# Design review: an antibody Fv against Sphingobacterium cytochrome c

The starting design was an antibody Fv set against a mostly loop-built surface of cytochrome c from Sphingobacterium. All structures and outcomes here were predicted by a model, and none has been tested experimentally.

Target sequence: MQYATNGQKIYVKHCQNCHGANGEGLGKLYPPLTDANFLNENRSKLACIVKNGMSGEIKVNNTLFNQQMPGVPELSSVDIAYVLTYVTTYFGDSKTHFKKEEIEDFLKNCK

Starting design: VH: QVQLVQSGAEVKKPGSSVKVSCKASGGSFSYGPTSWVRQAPGQGLEWMGWILPPIRKTNYAQKFQGRVIITADESSNTAYMELNSLKSEDTAVYYCAKIRRGNYPSDTTSNGSGFPIWGQGTMVTVSS VL: DIVLTQTPLSLPVSLGDQASISCRSSQSYVDYNGGNELHWYLQKPGQSPKLLIYKASNRASGVPDRFSGSGSGTDFTLKISRVEAEDLGVYFCSQIDGDLITTFGAGTKLELK

Numbering is sequential along each chain. Binder residues are labelled VH or VL, and unlabelled residues belong to the target.

In CDR-H3, VH R101 formed a salt bridge with E24 and hydrogen bonds to the backbone of N17, C18 and G25. VH P33, W50, L52 and I99, together with VL L100, covered the hydrophobic patch of L26, L29 and Y30. VH Y31 rested on N17, and VH I55 on Q67. Each trial was made on the best design so far, called the reference.

## Trial 1: VH N103E

Consider VH N103E, in CDR-H3: it raised predicted affinity relative to the starting design. The asparagine had grazed Q16 and A21, whereas the glutamate made no lasting contact. VH Y31, however, gained packing on Q16 and G20 and a hydrogen bond to the A21 backbone, so the benefit was probably indirect. This design became the reference.

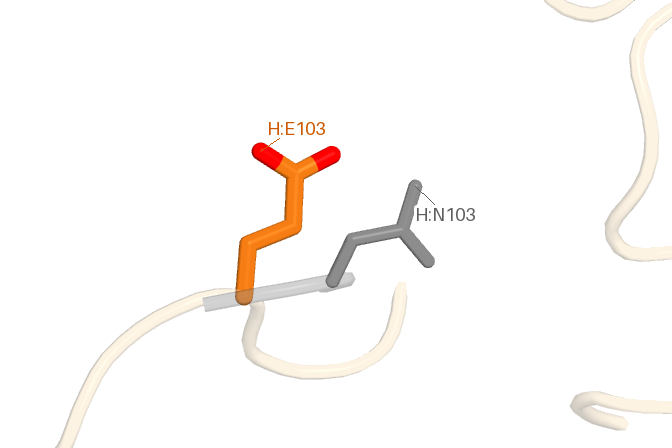
VH N103E, with no target residue near enough to draw; close-ups show old side chains in gray, new ones in orange and target residues in blue. Here and below, any dashes link polar atoms that lie close in one sampled model; the text follows the consensus of the predictions, so the two can differ.

## Trial 2: VH Y104R

Carrying VH Y104R, the modelled complex appeared about as stable as the reference. The CDR-H3 tyrosine had hydrogen-bonded to N22 through its backbone, while the arginine only brushed A21 and N22. That bond seemed dispensable. The reference stood.

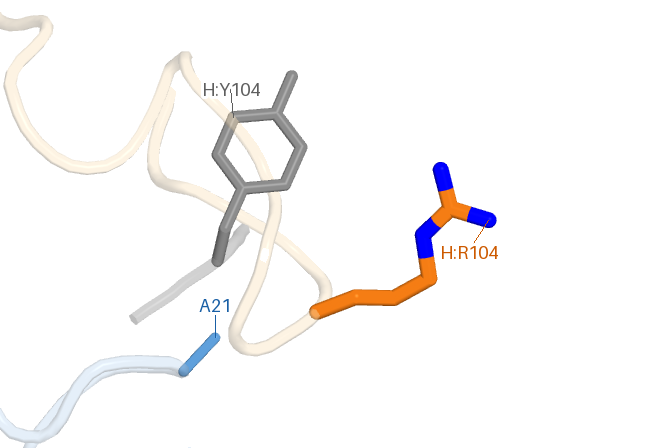
VH Y104R beside target A21.

## Trial 3: VH P33F and T108Y

Once VH P33F and T108Y were made, the predicted interaction was undermined. In CDR-H1, phenylalanine packed on L26, which proline had only skimmed. In CDR-H3, the new tyrosine just reached N22, where threonine had made no steady contact. These added contacts did not explain the loss, and both swaps were dropped.

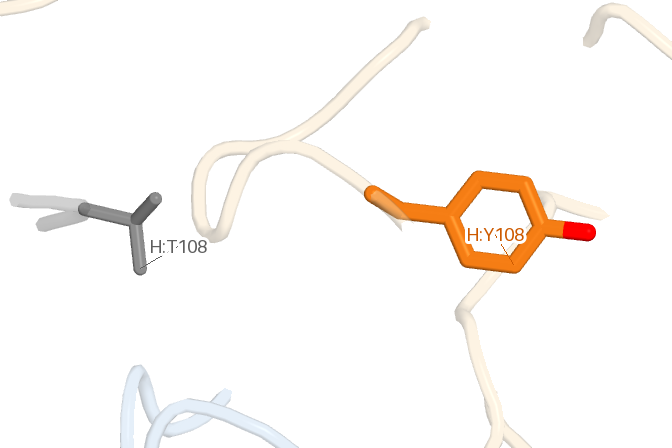
VH T108Y, with no target residue in drawing range.

## Trial 4: VH G102P and VL G98L

The modelled complex suggested that VH G102P with VL G98L tightened binding. In CDR-H3, proline packed on E24, where glycine had only grazed A21. In CDR-L3, leucine kept the backbone-to-backbone hydrogen bond with K28 and added packing on G27 and K28. Replacing glycines can both fill space and stiffen loops, though neither swap could be credited alone. Both entered the reference.

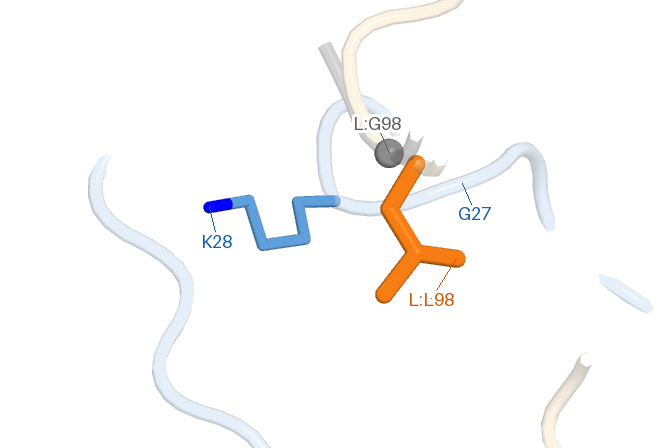
VL G98L beside target G27 and K28.

## Trial 5: VH S30R and R101Y

VH S30R with R101Y was predicted to be strongly unfavorable. In CDR-H1, the new arginine lost serine's light touch on N17. Tyrosine kept none of VH R101's contacts, including the salt bridge and its packing on L26. The pose shifted, and VH Y31 left Q16, G20 and A21. Losing the central arginine was the likelier cause, and the pair was discarded.

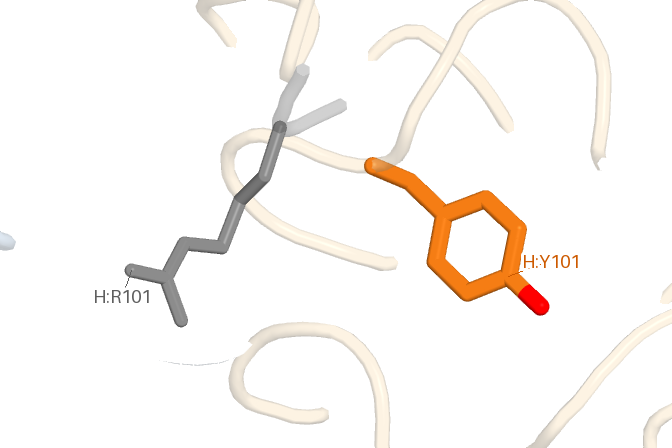
VH R101Y, with no target residue close enough to show.

## Trial 6: VH I55Y

The binder bearing VH I55Y was predicted to stick far worse than the reference. In CDR-H2, isoleucine had packed on Y30 and Q67. Tyrosine packed on Q67 and Q68 and hydrogen-bonded to the Q68 backbone, but the pose moved and VH Y31 came off Q16, N17 and G20. The ring was probably too large for the original fit. Isoleucine stayed.

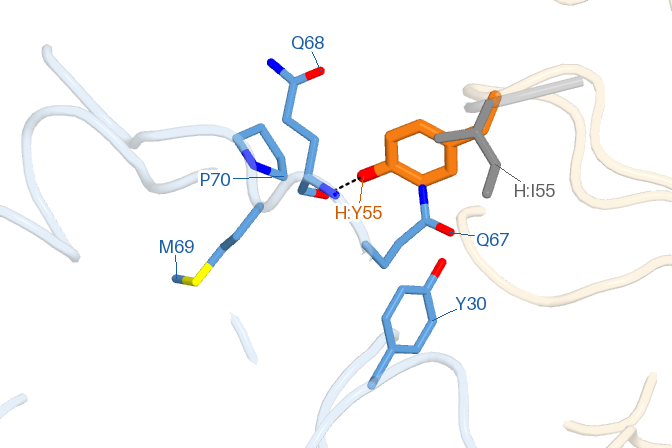
VH I55Y among target Y30, Q67, Q68, M69 and P70.

## Trial 7: VL Y32H

Consider VL Y32H, in CDR-L1: predicted affinity was neither appreciably raised nor lowered. Both rings only brushed G27 and T63, suggesting a peripheral position, although VH S30 gained packing on N17. The reference was unchanged.

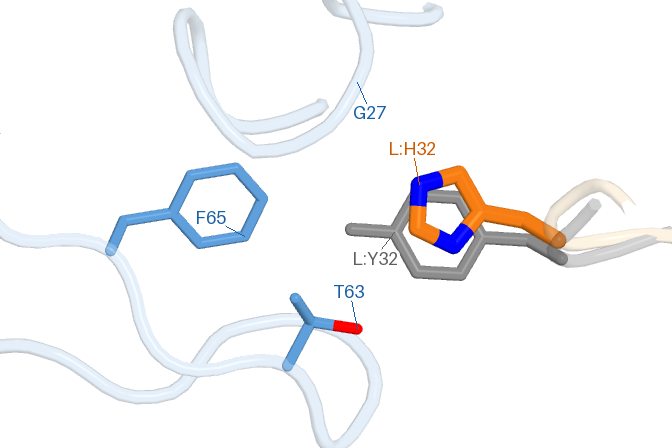
VL Y32H near target G27, T63 and F65.

## Trial 8: VH R101L and D107N

Carrying VH R101L and D107N, the modelled complex appeared far less stable than the reference. Leucine, which has neither charge nor side-chain hydrogen-bond donors, lost all of the arginine's contacts. Further along CDR-H3, position 107 merely traded a faint touch on N22 for one on T34. VL D99 gained packing on K28, but the missing polar network probably dominated. Neither swap was kept.

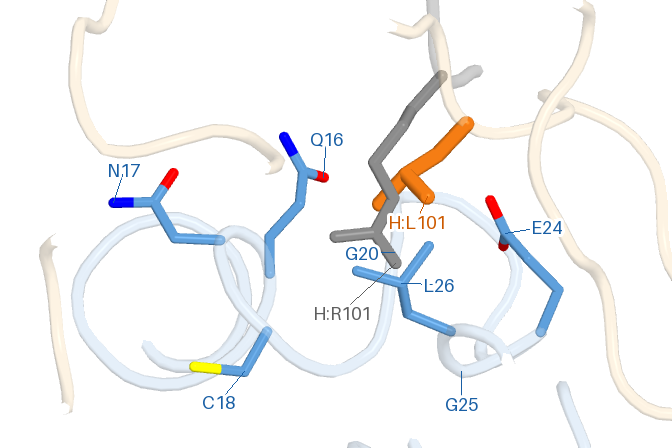
VH R101L with target N17, C18, E24, G25 and L26.

## Trial 9: VH S30L and Y31E

Once VH S30L and Y31E were made, the interaction was predicted to weaken. Leucine packed on N17, which serine had only grazed. Glutamate kept N17 but lost tyrosine's packing on Q16 and G20 and its bond to the A21 backbone. A carboxylate offers neither a broad ring nor a hydroxyl donor, which may explain the loss. The reference stood.

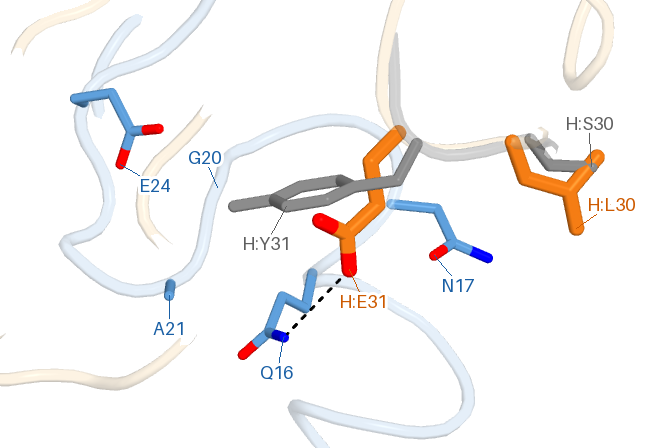
VH S30L and Y31E near target Q16, N17, G20, A21 and E24.

## Trial 10: VH G32L and I55F

The modelled complex suggested that VH G32L with I55F loosened binding. The CDR-H1 leucine only skimmed N17 and L26, little more than glycine's touch on N17. Phenylalanine kept Y30 but exchanged Q67 for P70. VH Y31 moved from Q16, G20 and A21 toward C18 and Y30. Added bulk at either position could have displaced it, and both swaps were dropped.

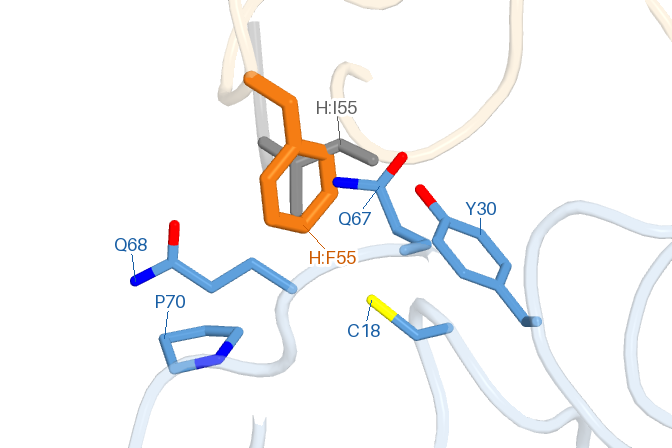
VH I55F among target C18, Y30, Q67, Q68 and P70.

## Trial 11: VH S113F and VL Y32H

VH S113F with VL Y32H was predicted to be favorable. In CDR-H3, serine had made no steady contact, whereas phenylalanine packed on G27, whose lack of a side chain lets a ring approach the backbone. Histidine lost tyrosine's faint contacts with G27 and T63. Since VL Y32H alone had been neutral, phenylalanine probably supplied the gain. Both entered the reference.

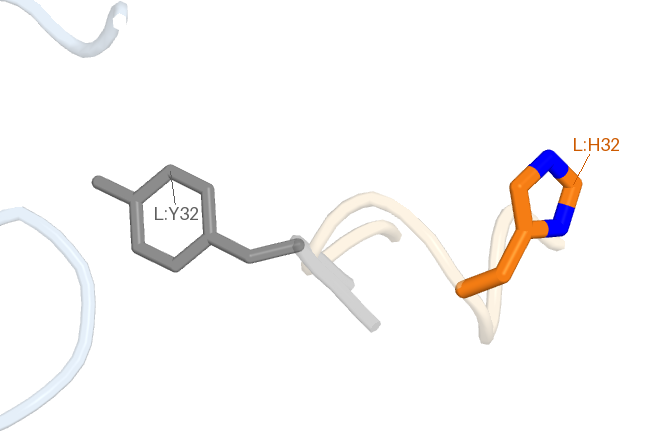
VL Y32H, with no target residue near enough to draw.

## Trial 12: VH S30Y and R101K

The binder bearing VH S30Y and R101K was predicted to stick worse than the reference. Tyrosine firmed up serine's contact with N17. Lysine kept the E24 salt bridge and the G25 bond but lost N17, C18 and L26. VH Y31 also lost its A21 bond, and VH P102 its packing on E24. A single amine apparently could not replace arginine's branched set of donors. The pair was set aside.

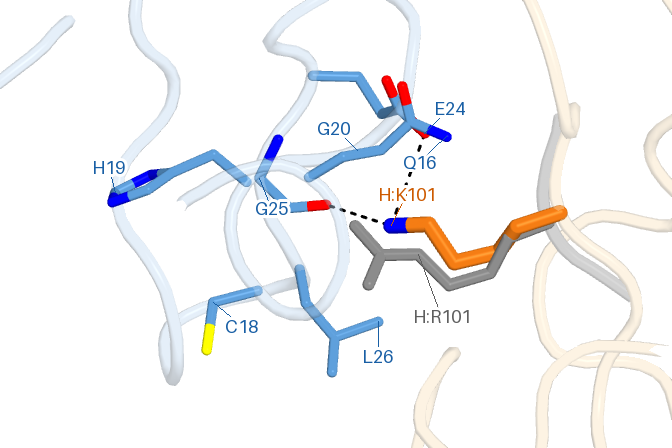
VH R101K with target C18, G20, E24, G25 and L26.

## Trial 13: VH L52Y and E103A

Consider VH L52Y with E103A: predicted affinity fell far below that of the reference. The CDR-H2 leucine had packed on L29 and Y30. Tyrosine instead lay against N17 and L26 and bonded to the N17 backbone, while VH Y31 lost Q16, N17 and G20. Alanine grazed Q16 and A21, as glutamate did in the reference. The new ring may have crowded out VH Y31, though alanine could also have contributed. Neither swap was kept.

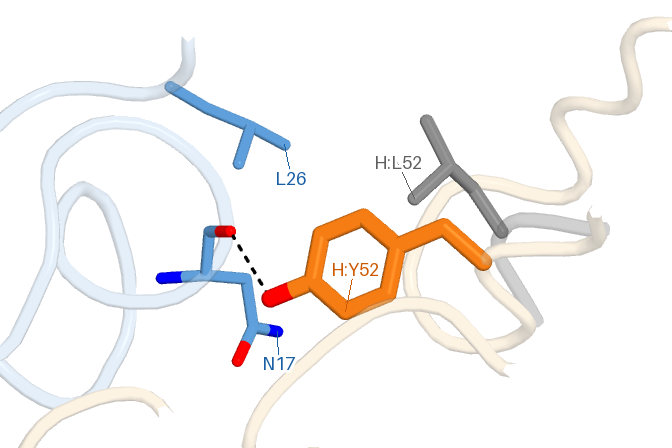
VH L52Y beside target N17 and L26.

## Trial 14: VH L52D and K57T

Carrying VH L52D and K57T, both in CDR-H2, the modelled complex appeared less stable than the reference. Aspartate stayed on L29 and Y30 and added a hydrogen bond to Y30. Threonine packed on L29 but lost lysine's bond to Q67, and VL L100 left L29. Placing a charge on a hydrophobic patch may have been costly, as may the lost bond. The reference stood.

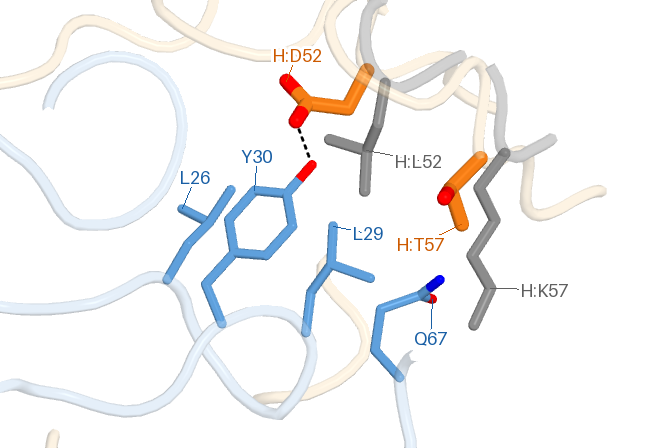
VH L52D and K57T with target L26, L29, Y30 and Q67.

## Trial 15: VH P33I and P105R

Once VH P33I and P105R were made, the predicted interaction was severely undermined. Isoleucine skimmed L26, as proline had. In CDR-H3, arginine packed on Y86 and Y90, replacing light contacts with Q8, A21, N22 and Y86. Elsewhere, VH K57 lost its Q67 bond and VL L100 left L29. Removing the prolines may have relaxed useful loop shapes. Both swaps were discarded.

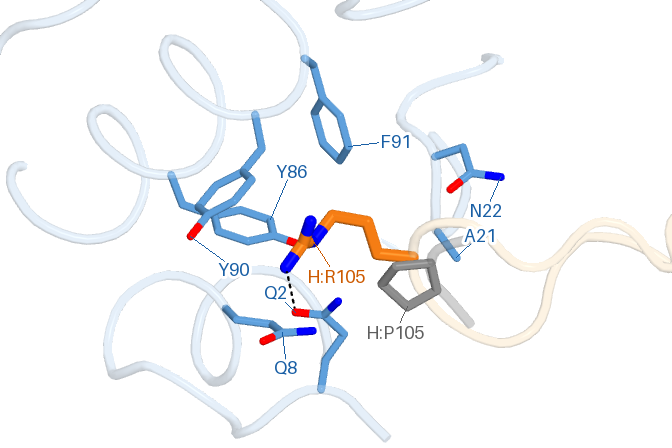
VH P105R near target Q8, A21, N22, Y86 and Y90.

## Trial 16: VH I55Y

The modelled complex suggested that VH I55Y, made on the updated reference, greatly loosened binding. Isoleucine had packed on Y30, Q67 and P70, and tyrosine exchanged Q67 for C18. VH Y31 lost G20 and its A21 bond. As in trial 6, the larger side chain seemed to disturb the fit of CDR-H1. Isoleucine was retained.

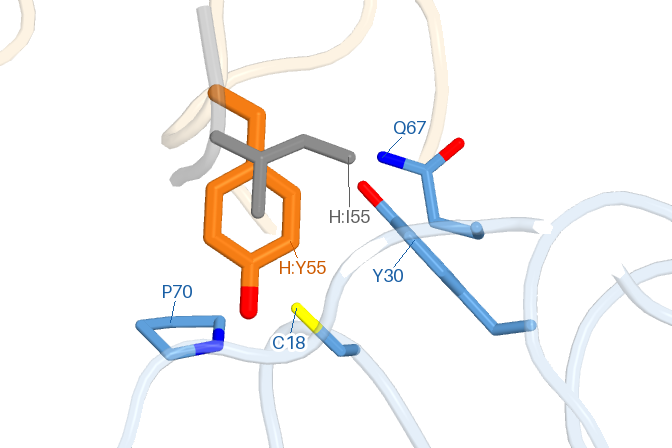
VH I55Y among target C18, Y30, Q67 and P70.

## Trial 17: VH R101N and F113Y

VH R101N with F113Y was predicted to be highly unfavorable. Asparagine, short and neutral, kept none of the arginine's contacts, and tyrosine lost phenylalanine's packing on G27. The pose shifted: VH R100 bonded to the N17 backbone, while VH L52, K57 and P102 lost L29, Q67 and E24, respectively. The arginine's loss could account for this, leaving the tyrosine's own effect unclear. Neither swap was kept.

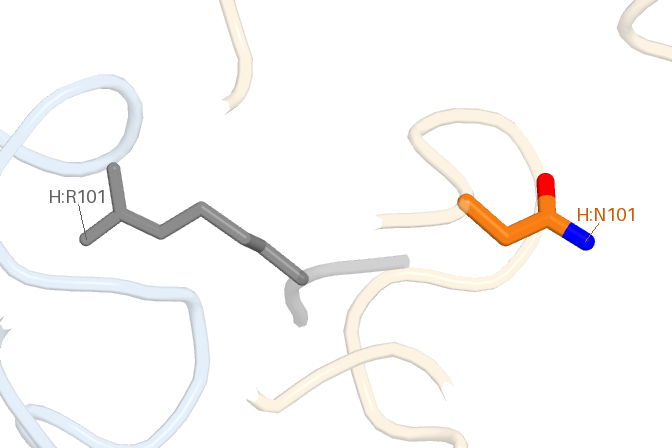
VH R101N, with no target residue in drawing range.

## The final design

The best design came from trial 11 and carried VH G102P, N103E and S113F with VL Y32H and G98L. It was predicted to bind far better than the start, with a confidently modelled interface.

Final design: VH: QVQLVQSGAEVKKPGSSVKVSCKASGGSFSYGPTSWVRQAPGQGLEWMGWILPPIRKTNYAQKFQGRVIITADESSNTAYMELNSLKSEDTAVYYCAKIRRPEYPSDTTSNGFGFPIWGQGTMVTVSS VL: DIVLTQTPLSLPVSLGDQASISCRSSQSYVDHNGGNELHWYLQKPGQSPKLLIYKASNRASGVPDRFSGSGSGTDFTLKISRVEAEDLGVYFCSQIDLDLITTFGAGTKLELK

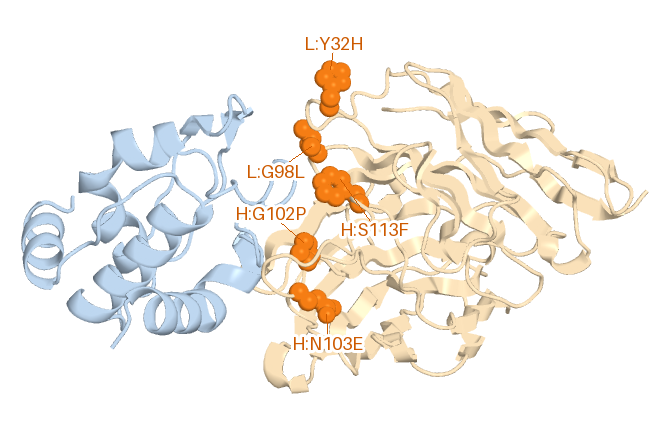
The final complex, with the target in pale blue, the binder in pale orange and side chains that differ from the start as orange spheres.

## What this target wants

The predictions favor arginine at VH 101, pairing with E24 and donating hydrogen bonds to the backbone of N17, C18 and G25. Every design without it fared worse, though each carried a second swap. They also favor tyrosine at VH 31, covering Q16, N17 and G20 and bonding to the A21 backbone.

The L26, L29 and Y30 patch appears to suit the hydrophobic set of VH W50, VH L52 and VL L100, flanked by a compact VH I55 and by VH K57 bonding to Q67. Predicted gains came with glutamate at VH 103, probably indirectly, and with nonpolar packing along E24 to K28 from VH P102, VH F113 and VL L98.

The predictions argue against aromatic rings at VH 55 and, less certainly, against a ring or negative charge at VH 52 or replacing the prolines at VH 33 and 105. New contacts did not pay off when they came with the loss of VH Y31's or VH R101's existing ones.